The starting design is an antibody Fv modelled against the UPF0235 protein Dester_0017 from Desulfurobacterium. Every structure and outcome here is a computational prediction, and none comes from an assay.

Target: MLQVKKKGEAIEIEVKVQPKASRNKIEKVEEGRLKIKVTVPPEGGKANQKIIELLSKALKVPKRDIDIVKGETSRIKVVRIEGVTLANLQEKLGVKVVKIS

Starting design: VH: DVQLQESGPSLVKPSQTLSLTCSVTGDSVSSGSWSWIRKFPGNRLEYMGYVGVDGGAVYNPSLKSRISITRDTSKNQYYLDLNSVTTEDTATYYCANGGGKYWGQGTLVTVSA VL: DIVLTQSPATLSVTPGNSVSLSCRASQSIDYHLHWYQQKSHESPRLLIKAATLLMSGIPSRFSGSGSGTDFTLSINSVETEDFGMYFCQQEDEYIKTFGGGTKLEIK

Predicted structure:
Amino acid sequence: MLQVKKKGEAIEIEVKVQPKASRNKIEKVEEGRLKIKVTVPPEGGKANQKIIELLSKALKVPKRDIDIVKGETSRIKVVRIEGVTLANLQEKLGVKVVKIS
Amino acid sequence: DVQLQESGPSLVKPSQTLSLTCSVTGDSVSSGSWSWIRKFPGNRLEYMGYVGVDGGAVYNPSLKSRISITRDTSKNQYYLDLNSVTTEDTATYYCANGGGKYWGQGTLVTVSA
Amino acid sequence: DIVLTQSPATLSVTPGNSVSLSCRASQSIDYHLHWYQQKSHESPRLLIKAATLLMSGIPSRFSGSGSGTDFTLSINSVETEDFGMYFCQQEDEYIKTFGGGTKLEIK
Repeated sequence: MLQVKKKGEAIEIEVKVQPKASRNKIEKVEEGRLKIKVTVPPEGGKANQKIIELLSKALKVPKRDIDIVKGETSRIKVVRIEGVTLANLQEKLGVKVVKIS
Repeated sequence: DVQLQESGPSLVKPSQTLSLTCSVTGDSVSSGSWSWIRKFPGNRLEYMGYVGVDGGAVYNPSLKSRISITRDTSKNQYYLDLNSVTTEDTATYYCANGGGKYWGQGTLVTVSA
Repeated sequence: DIVLTQSPATLSVTPGNSVSLSCRASQSIDYHLHWYQQKSHESPRLLIKAATLLMSGIPSRFSGSGSGTDFTLSINSVETEDFGMYFCQQEDEYIKTFGGGTKLEIK
């Protein structure tokens, strides 16, 4: 199940990046984290931009409301998302979610 | 670009309902959360609550018995209703998007007999 | 509720000098703190989110630091347009709270 923290109107999830994949795609949940494939290296701004683009499209949330708040240069990142509920996450990502705080 | 504009009365009598409208342009009110915040005389800010992406609302517990925040997606507007006001509800009322990046200009509402 | 204590209440500064504004939370809020500026007759303006993330369009002389309970907004070489109120705001719980503000004024 995707582990989610609720912070005010925002939620936080952990993302595990699989770099140098054949395509950019939101995958499945592994160990409480959302796995995301990107075609670029995990370090640097392009991977982060692609993650934000993928989440924005999937969740119907403007890119300006999605931030990487930890792990900007890491394969494990913390993503803050405004304007989405736990039910929306579950529905739009096709995953089961659990609130852990 | 996203713009928010408050509208409604500037003077309300005690015990009445304060009703404000926020008109949103440049974004859909159905995509994200939308908040009301007020600033009291003396510069104290209070977060009142929000309407979420699913149309459900969350309120500051101090206001829960008398506040309602709703939206109309066809008009791209959302609303504040605050019942049973007193002079202590005199404040500048702001609408803002959930992330706090976009704010209306604010509207002063005075509660007075 | 999480109480945010801002200090000092008023800070008088000559343009060109640098200042630091303090925000202290009554309990740990990790990095879930935001900074707003409000000039006279204007709406609040988000400067920094998540303690350290400078918003697009905000001058680089603004920076944020801290985590847990102690947070700082720094303004390097204050300019005349920087005078006004500064508020911190927490988002660790779903009901946001604001600090009491610091007034930055010309000395």

Numbering runs sequentially along each chain. Binder residues are labelled heavy or light, and all others belong to the target.

The Fv sits across the target's strands and adjoining loops. Heavy Ser33, Ser35, Tyr47 and Tyr50 and light Lys96 surround Glu9, while light Tyr31 and His32 hydrogen-bond to Glu12. Salt bridges join heavy Asp27 to Arg64, light Asp30 to Lys70, light Lys49 to Asp67 and Glu82, light Glu91 to Arg80, and light Asp92 to Lys7.

## Round 1

Q: What happens with heavy p.Gly99Ala and light p.His32Tyr, p.Leu54Arg and p.Tyr94Asp?

A: The set is predicted to diminish binding and is dropped. The variant has no reliable pose. It alters heavy Gly99, whose backbone bonds to Glu82, and light His32, which meets Lys7 and Glu12, but no single mutation can be blamed.

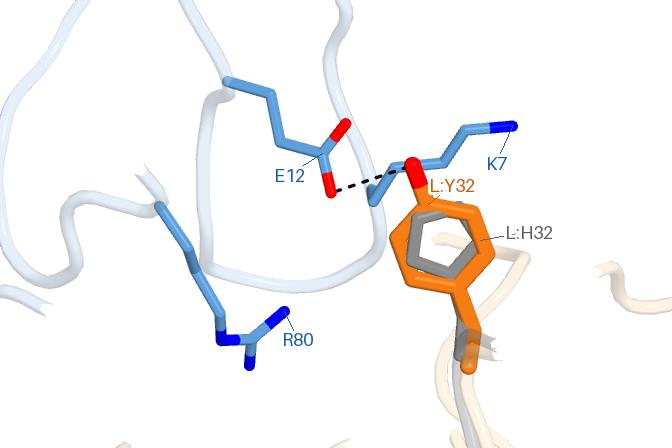
Light p.His32Tyr near Lys7, Glu12 and Arg80, with the old side chain gray, the new one orange and target residues blue. Each close-up shows one of several predicted models, with close polar atoms joined by dashes; only those that persist from model to model count as bonds in the text.

## Round 2

Q: How does heavy p.Val53Tyr fare with light p.Tyr31Leu, p.Tyr94Asp and p.Lys96Leu?

A: They are predicted to diminish binding sharply, so the starting design stays. Placement becomes uncertain. Leucines cannot reproduce light Tyr31's hydrogen bond to Glu12 or light Lys96's salt bridge to Glu9, and tyrosine may crowd Gly83 where heavy Val53 rests.

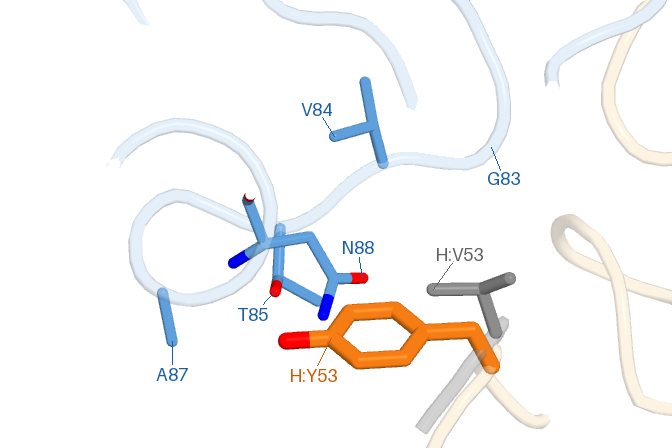
Heavy p.Val53Tyr laid onto the earlier pose, with Gly83, Val84, Thr85, Ala87 and Asn88.

## Round 3

Q: What does light p.Asp92Leu do alone?

A: It is predicted to diminish binding and is discarded. This CDR-L3 aspartate pairs with Lys7. The leucine variant cannot be placed with confidence, suggesting that the charge matters.

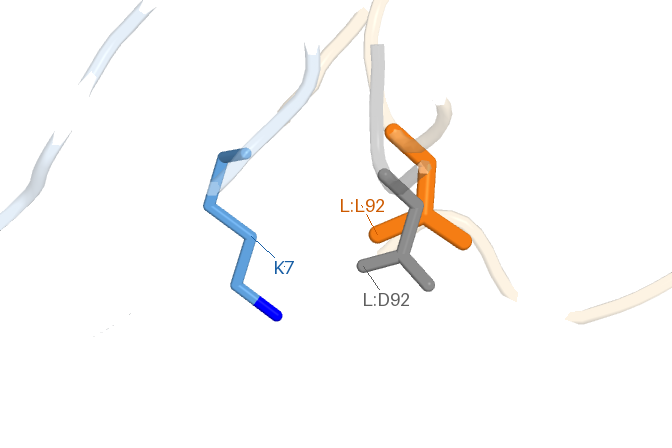
Light p.Asp92Leu beside Lys7.

## Round 4

Q: What follows from heavy p.Gly98Leu?

A: This mutation is predicted to diminish binding greatly and is left behind. The CDR-H3 glycine only grazes Glu9 and Glu82, so lost contacts hardly explain the unsettled pose. Leucine may lack room, or the loop may need glycine's flexibility.

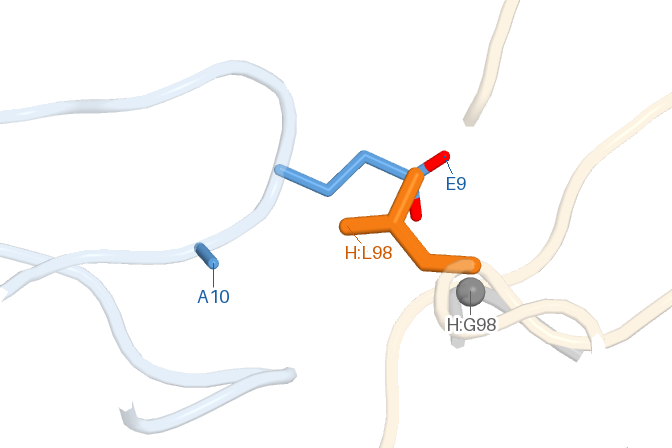
Heavy p.Gly98Leu laid onto the earlier pose, near Glu9 and Ala10.

## Round 5

Q: What is the effect of light p.Asp30Tyr?

A: Tyrosine is predicted to diminish binding, so aspartate stays. No dependable pose emerges, plausibly because a neutral ring cannot replace this CDR-L1 residue's salt bridge with Lys70.

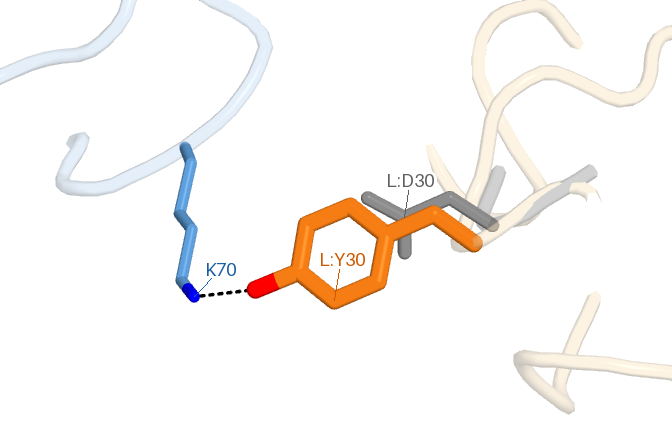
Light p.Asp30Tyr beside Lys70.

## Round 6

Q: How does light p.Lys49Arg fare?

A: It is predicted to boost binding greatly, and this variant becomes the working design. The framework arginine keeps the salt bridges to Asp67 and Glu82 and now lies against Arg80, despite their like charges. Its broad, flat guanidinium group may suit that mixed patch. Elsewhere, heavy Tyr50 gains a bond to the Gly8 backbone, while heavy Ser33, Ser35 and Tyr47 lose theirs to Glu9.

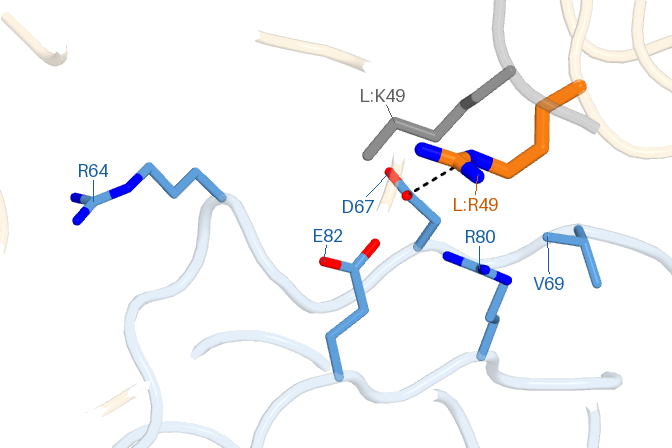
Light p.Lys49Arg among Arg64, Asp67, Val69, Arg80 and Glu82.

## Round 7

Q: What comes of heavy p.Gly26Lys and p.Asp27Trp with light p.Tyr31Ser and p.Ala50Val?

A: Together they are predicted to diminish binding steeply, and none is kept. The pose is unresolved. Possible causes include losing heavy Asp27's salt bridge to Arg64, adding lysine near that arginine, and removing the light Tyr31 ring from Glu12 and Lys70.

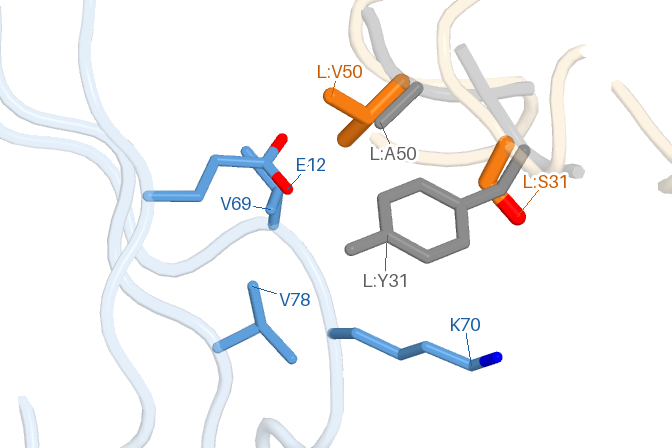
Light p.Tyr31Ser and p.Ala50Val laid onto the earlier pose, with Glu12, Val69, Lys70 and Val78.

## Round 8

Q: What about heavy p.Tyr50Thr, p.Gly99Trp and p.Tyr102Trp with light p.Asp92Gln?

A: This combination is predicted to diminish binding markedly and is set aside. It yields no trustworthy pose. Threonine probably cannot cover Gly8 and Glu9 as heavy Tyr50 does, and tryptophan may disrupt heavy Gly99's close backbone approach to Glu9 and Glu82.

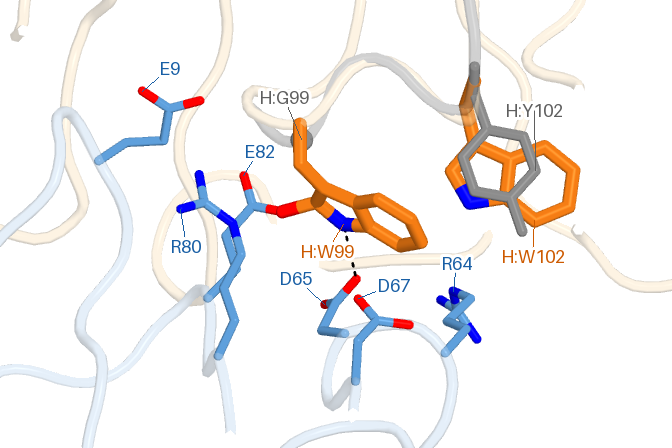
Heavy p.Gly99Trp and p.Tyr102Trp with Glu9, Arg64, Asp65, Asp67, Arg80 and Glu82.

## Round 9

Q: How do heavy p.Gly26Asn and light p.Ala50Leu and p.Lys96Leu perform?

A: They are predicted to diminish binding greatly, leaving the working design unchanged. Again the Fv cannot be placed reliably. As in round 2, light Lys96's charge beside Glu9 is removed, though a bulkier light residue 50 against Val69 could also contribute.

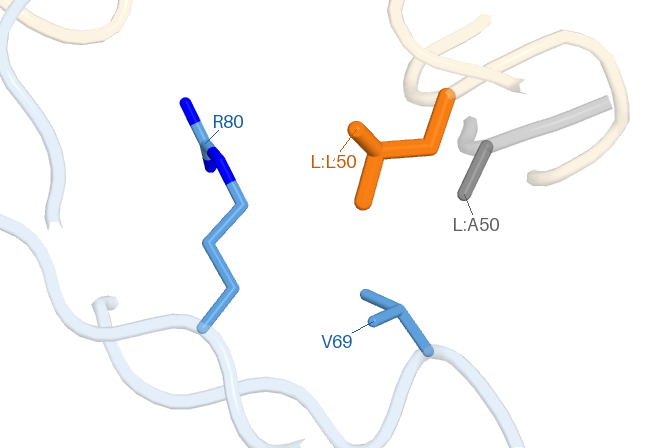
Light p.Ala50Leu near Val69 and Arg80.

## Round 10

Q: What results from heavy p.Ser33His with light p.His32Arg and p.Ala50Val?

A: The trio is predicted to diminish binding and is not adopted. Heavy His33 gains a hydrogen bond to Glu9, and light Val50 reaches Arg80 as well as Val69. Light Arg32 forms a salt bridge with Glu12 but sits near the positive Lys5 and Lys7. Meanwhile, heavy Asp27's bridge to Arg64 and heavy Tyr50's bond to Gly8 disappear. These mixed changes give no clear explanation.

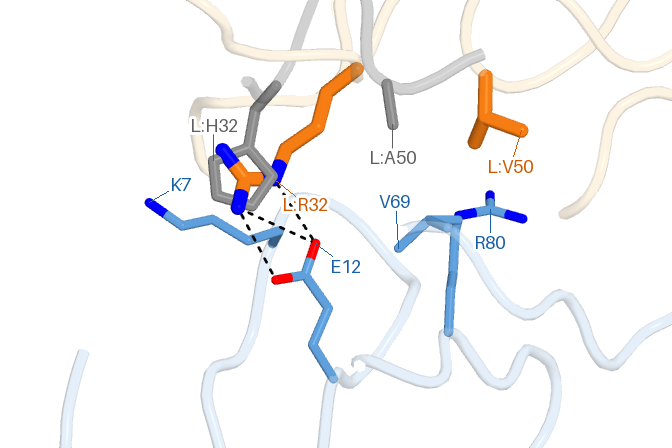
Light p.His32Arg and p.Ala50Val with Lys7, Glu12, Val69 and Arg80.

## Round 11

Q: What happens with heavy p.Gly99Ala and light p.His32Tyr, p.Arg49Lys and p.Tyr94Asp?

A: These are predicted to diminish binding sharply, so the round 6 design stands. The variant undoes that round's mutation and repeats most of round 1, again without a credible pose. Changes at heavy Gly99, next to Glu9 and Glu82, and light His32, next to Glu12, remain suspects.

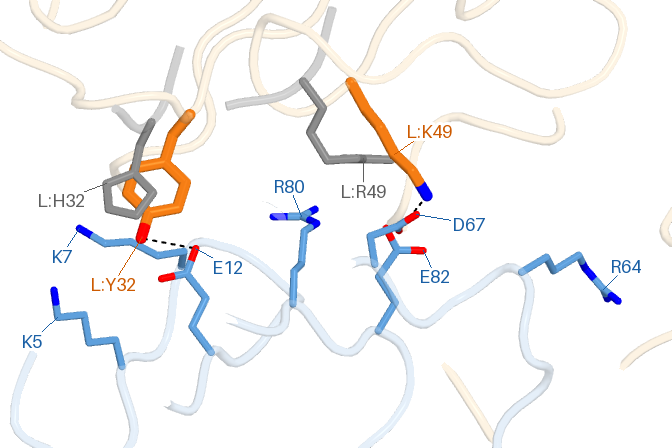
Light p.Arg49Lys and p.His32Tyr with Lys5, Lys7, Glu12, Arg64, Asp67, Arg80 and Glu82.

## Round 12

Q: How does heavy p.Gly32Arg fare with light p.His32Arg, p.Arg49Lys and p.Tyr94Asp?

A: The set is predicted to boost binding and enters the working design. Heavy position 32, previously without a steady contact, now bridges to Asp65 despite nearby Arg64. Light Arg32 pairs with Glu12, and light Asp94 pairs with Lys6, where tyrosine only brushed the target. Light Lys49 keeps Asp67 but loses Glu82, and heavy Asp27 lets go of Arg64.

The new charge pairs may outweigh those losses. Still, each light mutation also appears in a rejected variant, and heavy Arg32 is not tested alone, so the credit belongs to the combination.

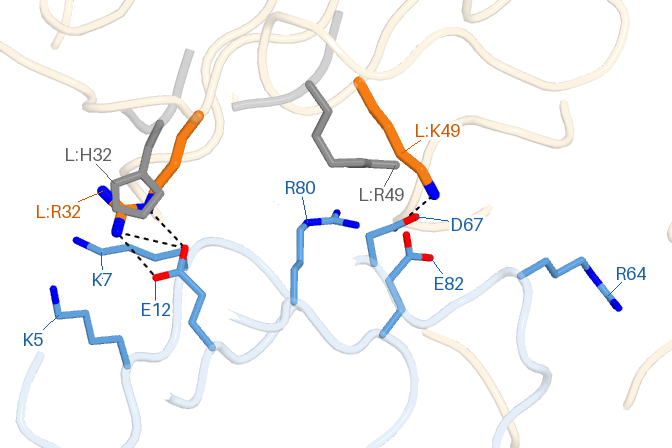
Light p.Arg49Lys and p.His32Arg among Lys5, Lys7, Glu12, Arg64, Asp67, Arg80 and Glu82.

## Round 13

Q: What do heavy p.Arg32Glu and light p.Asp92Gln and p.Lys96Asn do?

A: They are predicted to diminish binding greatly and are dropped. Heavy Glu32 faces Asp65 with like charge, while neutral light Gln92 and Asn96 give up the salt bridges to Lys7 and Glu9. Light Asp94 also loses Lys6. Poorer charge matching is the likely cause.

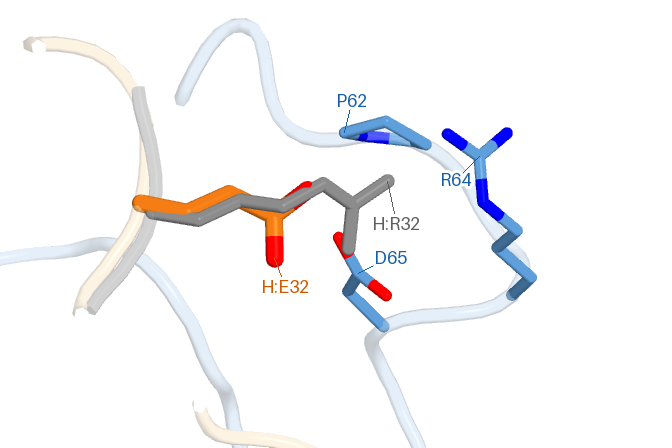
Heavy p.Arg32Glu near Pro62, Arg64 and Asp65.

## Round 14

Q: What follows from light p.Tyr31Pro, p.Arg32Lys and p.Ala50Gly?

A: This group is predicted to diminish binding steeply, so the round 12 design remains. No convincing pose is found. Proline removes the tyrosine that bonds to Glu12 and covers Val69 and Lys70, and it may distort CDR-L1. Lysine could meet Glu12 differently, and glycine lacks the methyl group that touched Val69.

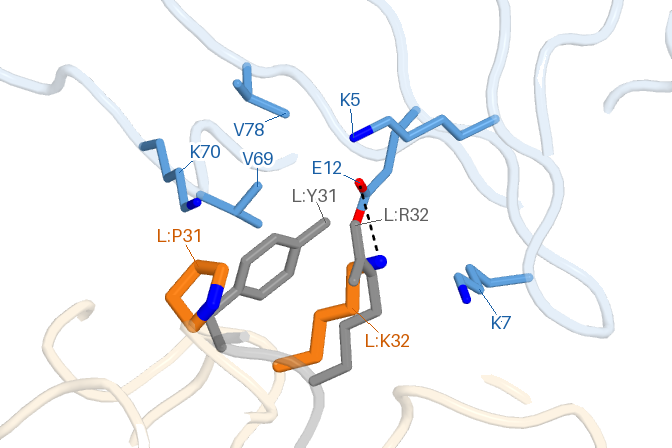
Light p.Tyr31Pro and p.Arg32Lys with Lys5, Lys7, Glu12, Val69, Lys70 and Val78.

## Round 15

Q: What comes of heavy p.Ser33His and p.Tyr102Ser with light p.Met55Gln?

A: The mutations are predicted to boost binding and are kept. Heavy His33 extends serine's contact with Glu9 to Gly83. Heavy Ser102 gives up tyrosine's hydrogen bond to Arg64, but neighbouring heavy Lys101 gains salt bridges to Asp65 and Glu82, perhaps because it has more room. Heavy Asp54 also meets Thr85, while light position 55 has no steady contact before or after. No mutation is isolated, and heavy His33 was also in the rejected round 10 variant.

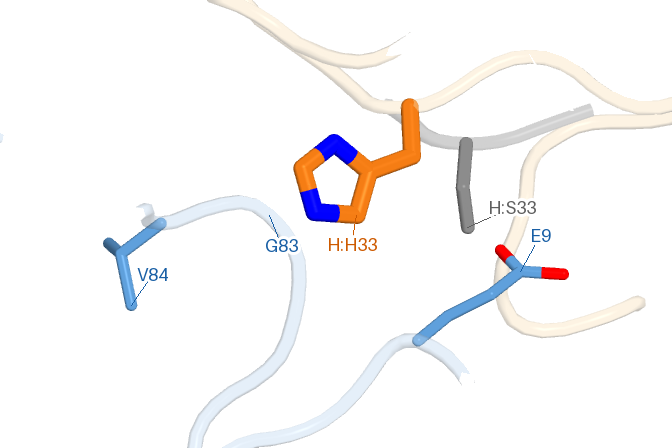
Heavy p.Ser33His near Glu9, Gly83 and Val84.

## The final design

The round 15 design is the best overall, with a confidently modelled interface and much stronger predicted binding than the start. It carries heavy p.Gly32Arg, p.Ser33His and p.Tyr102Ser and light p.His32Arg, p.Met55Gln and p.Tyr94Asp.

Final design: VH: DVQLQESGPSLVKPSQTLSLTCSVTGDSVSSRHWSWIRKFPGNRLEYMGYVGVDGGAVYNPSLKSRISITRDTSKNQYYLDLNSVTTEDTATYYCANGGGKSWGQGTLVTVSA VL: DIVLTQSPATLSVTPGNSVSLSCRASQSIDYRLHWYQQKSHESPRLLIKAATLLQSGIPSRFSGSGSGTDFTLSINSVETEDFGMYFCQQEDEDIKTFGGGTKLEIK

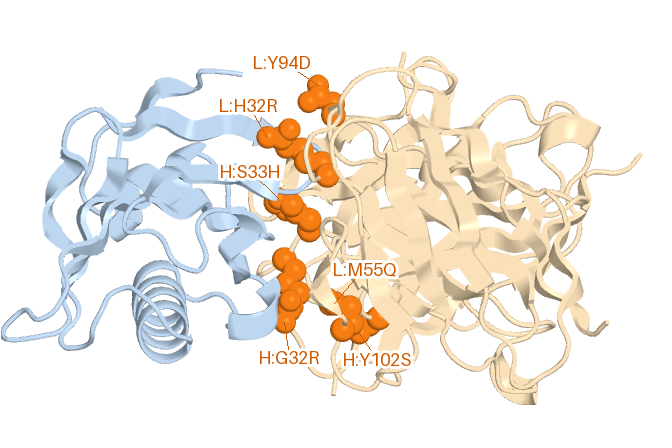
The final complex, with the target pale blue, the binder pale orange and side chains that differ from the start as orange spheres.

## What this target wants

The predictions favor charges matched to each patch. Acidic light residues 30, 91, 92 and 94 face Lys70, Arg80, Lys7 and Lys6, respectively, and single mutations support keeping Asp30 and Asp92. Basic heavy residues 32 and 101 meet Asp65, while basic light residues 32 and 96 meet Glu12 and Glu9. Light 49 holds a positive charge beside Asp67 and Glu82: arginine is favored in the isolated comparison, although the final combination uses lysine.

The models also favor aromatic side chains at light 31, over Glu12, Val69 and Lys70, and at heavy 33, 47 and 50, around Glu9. They argue against bulk at heavy Gly98 and against trading the charged anchors for neutral residues. More tentatively, since the evidence comes from combined mutations, they disfavor replacing heavy Gly99, light Tyr31 or light Ala50, and placing an acid at heavy 32.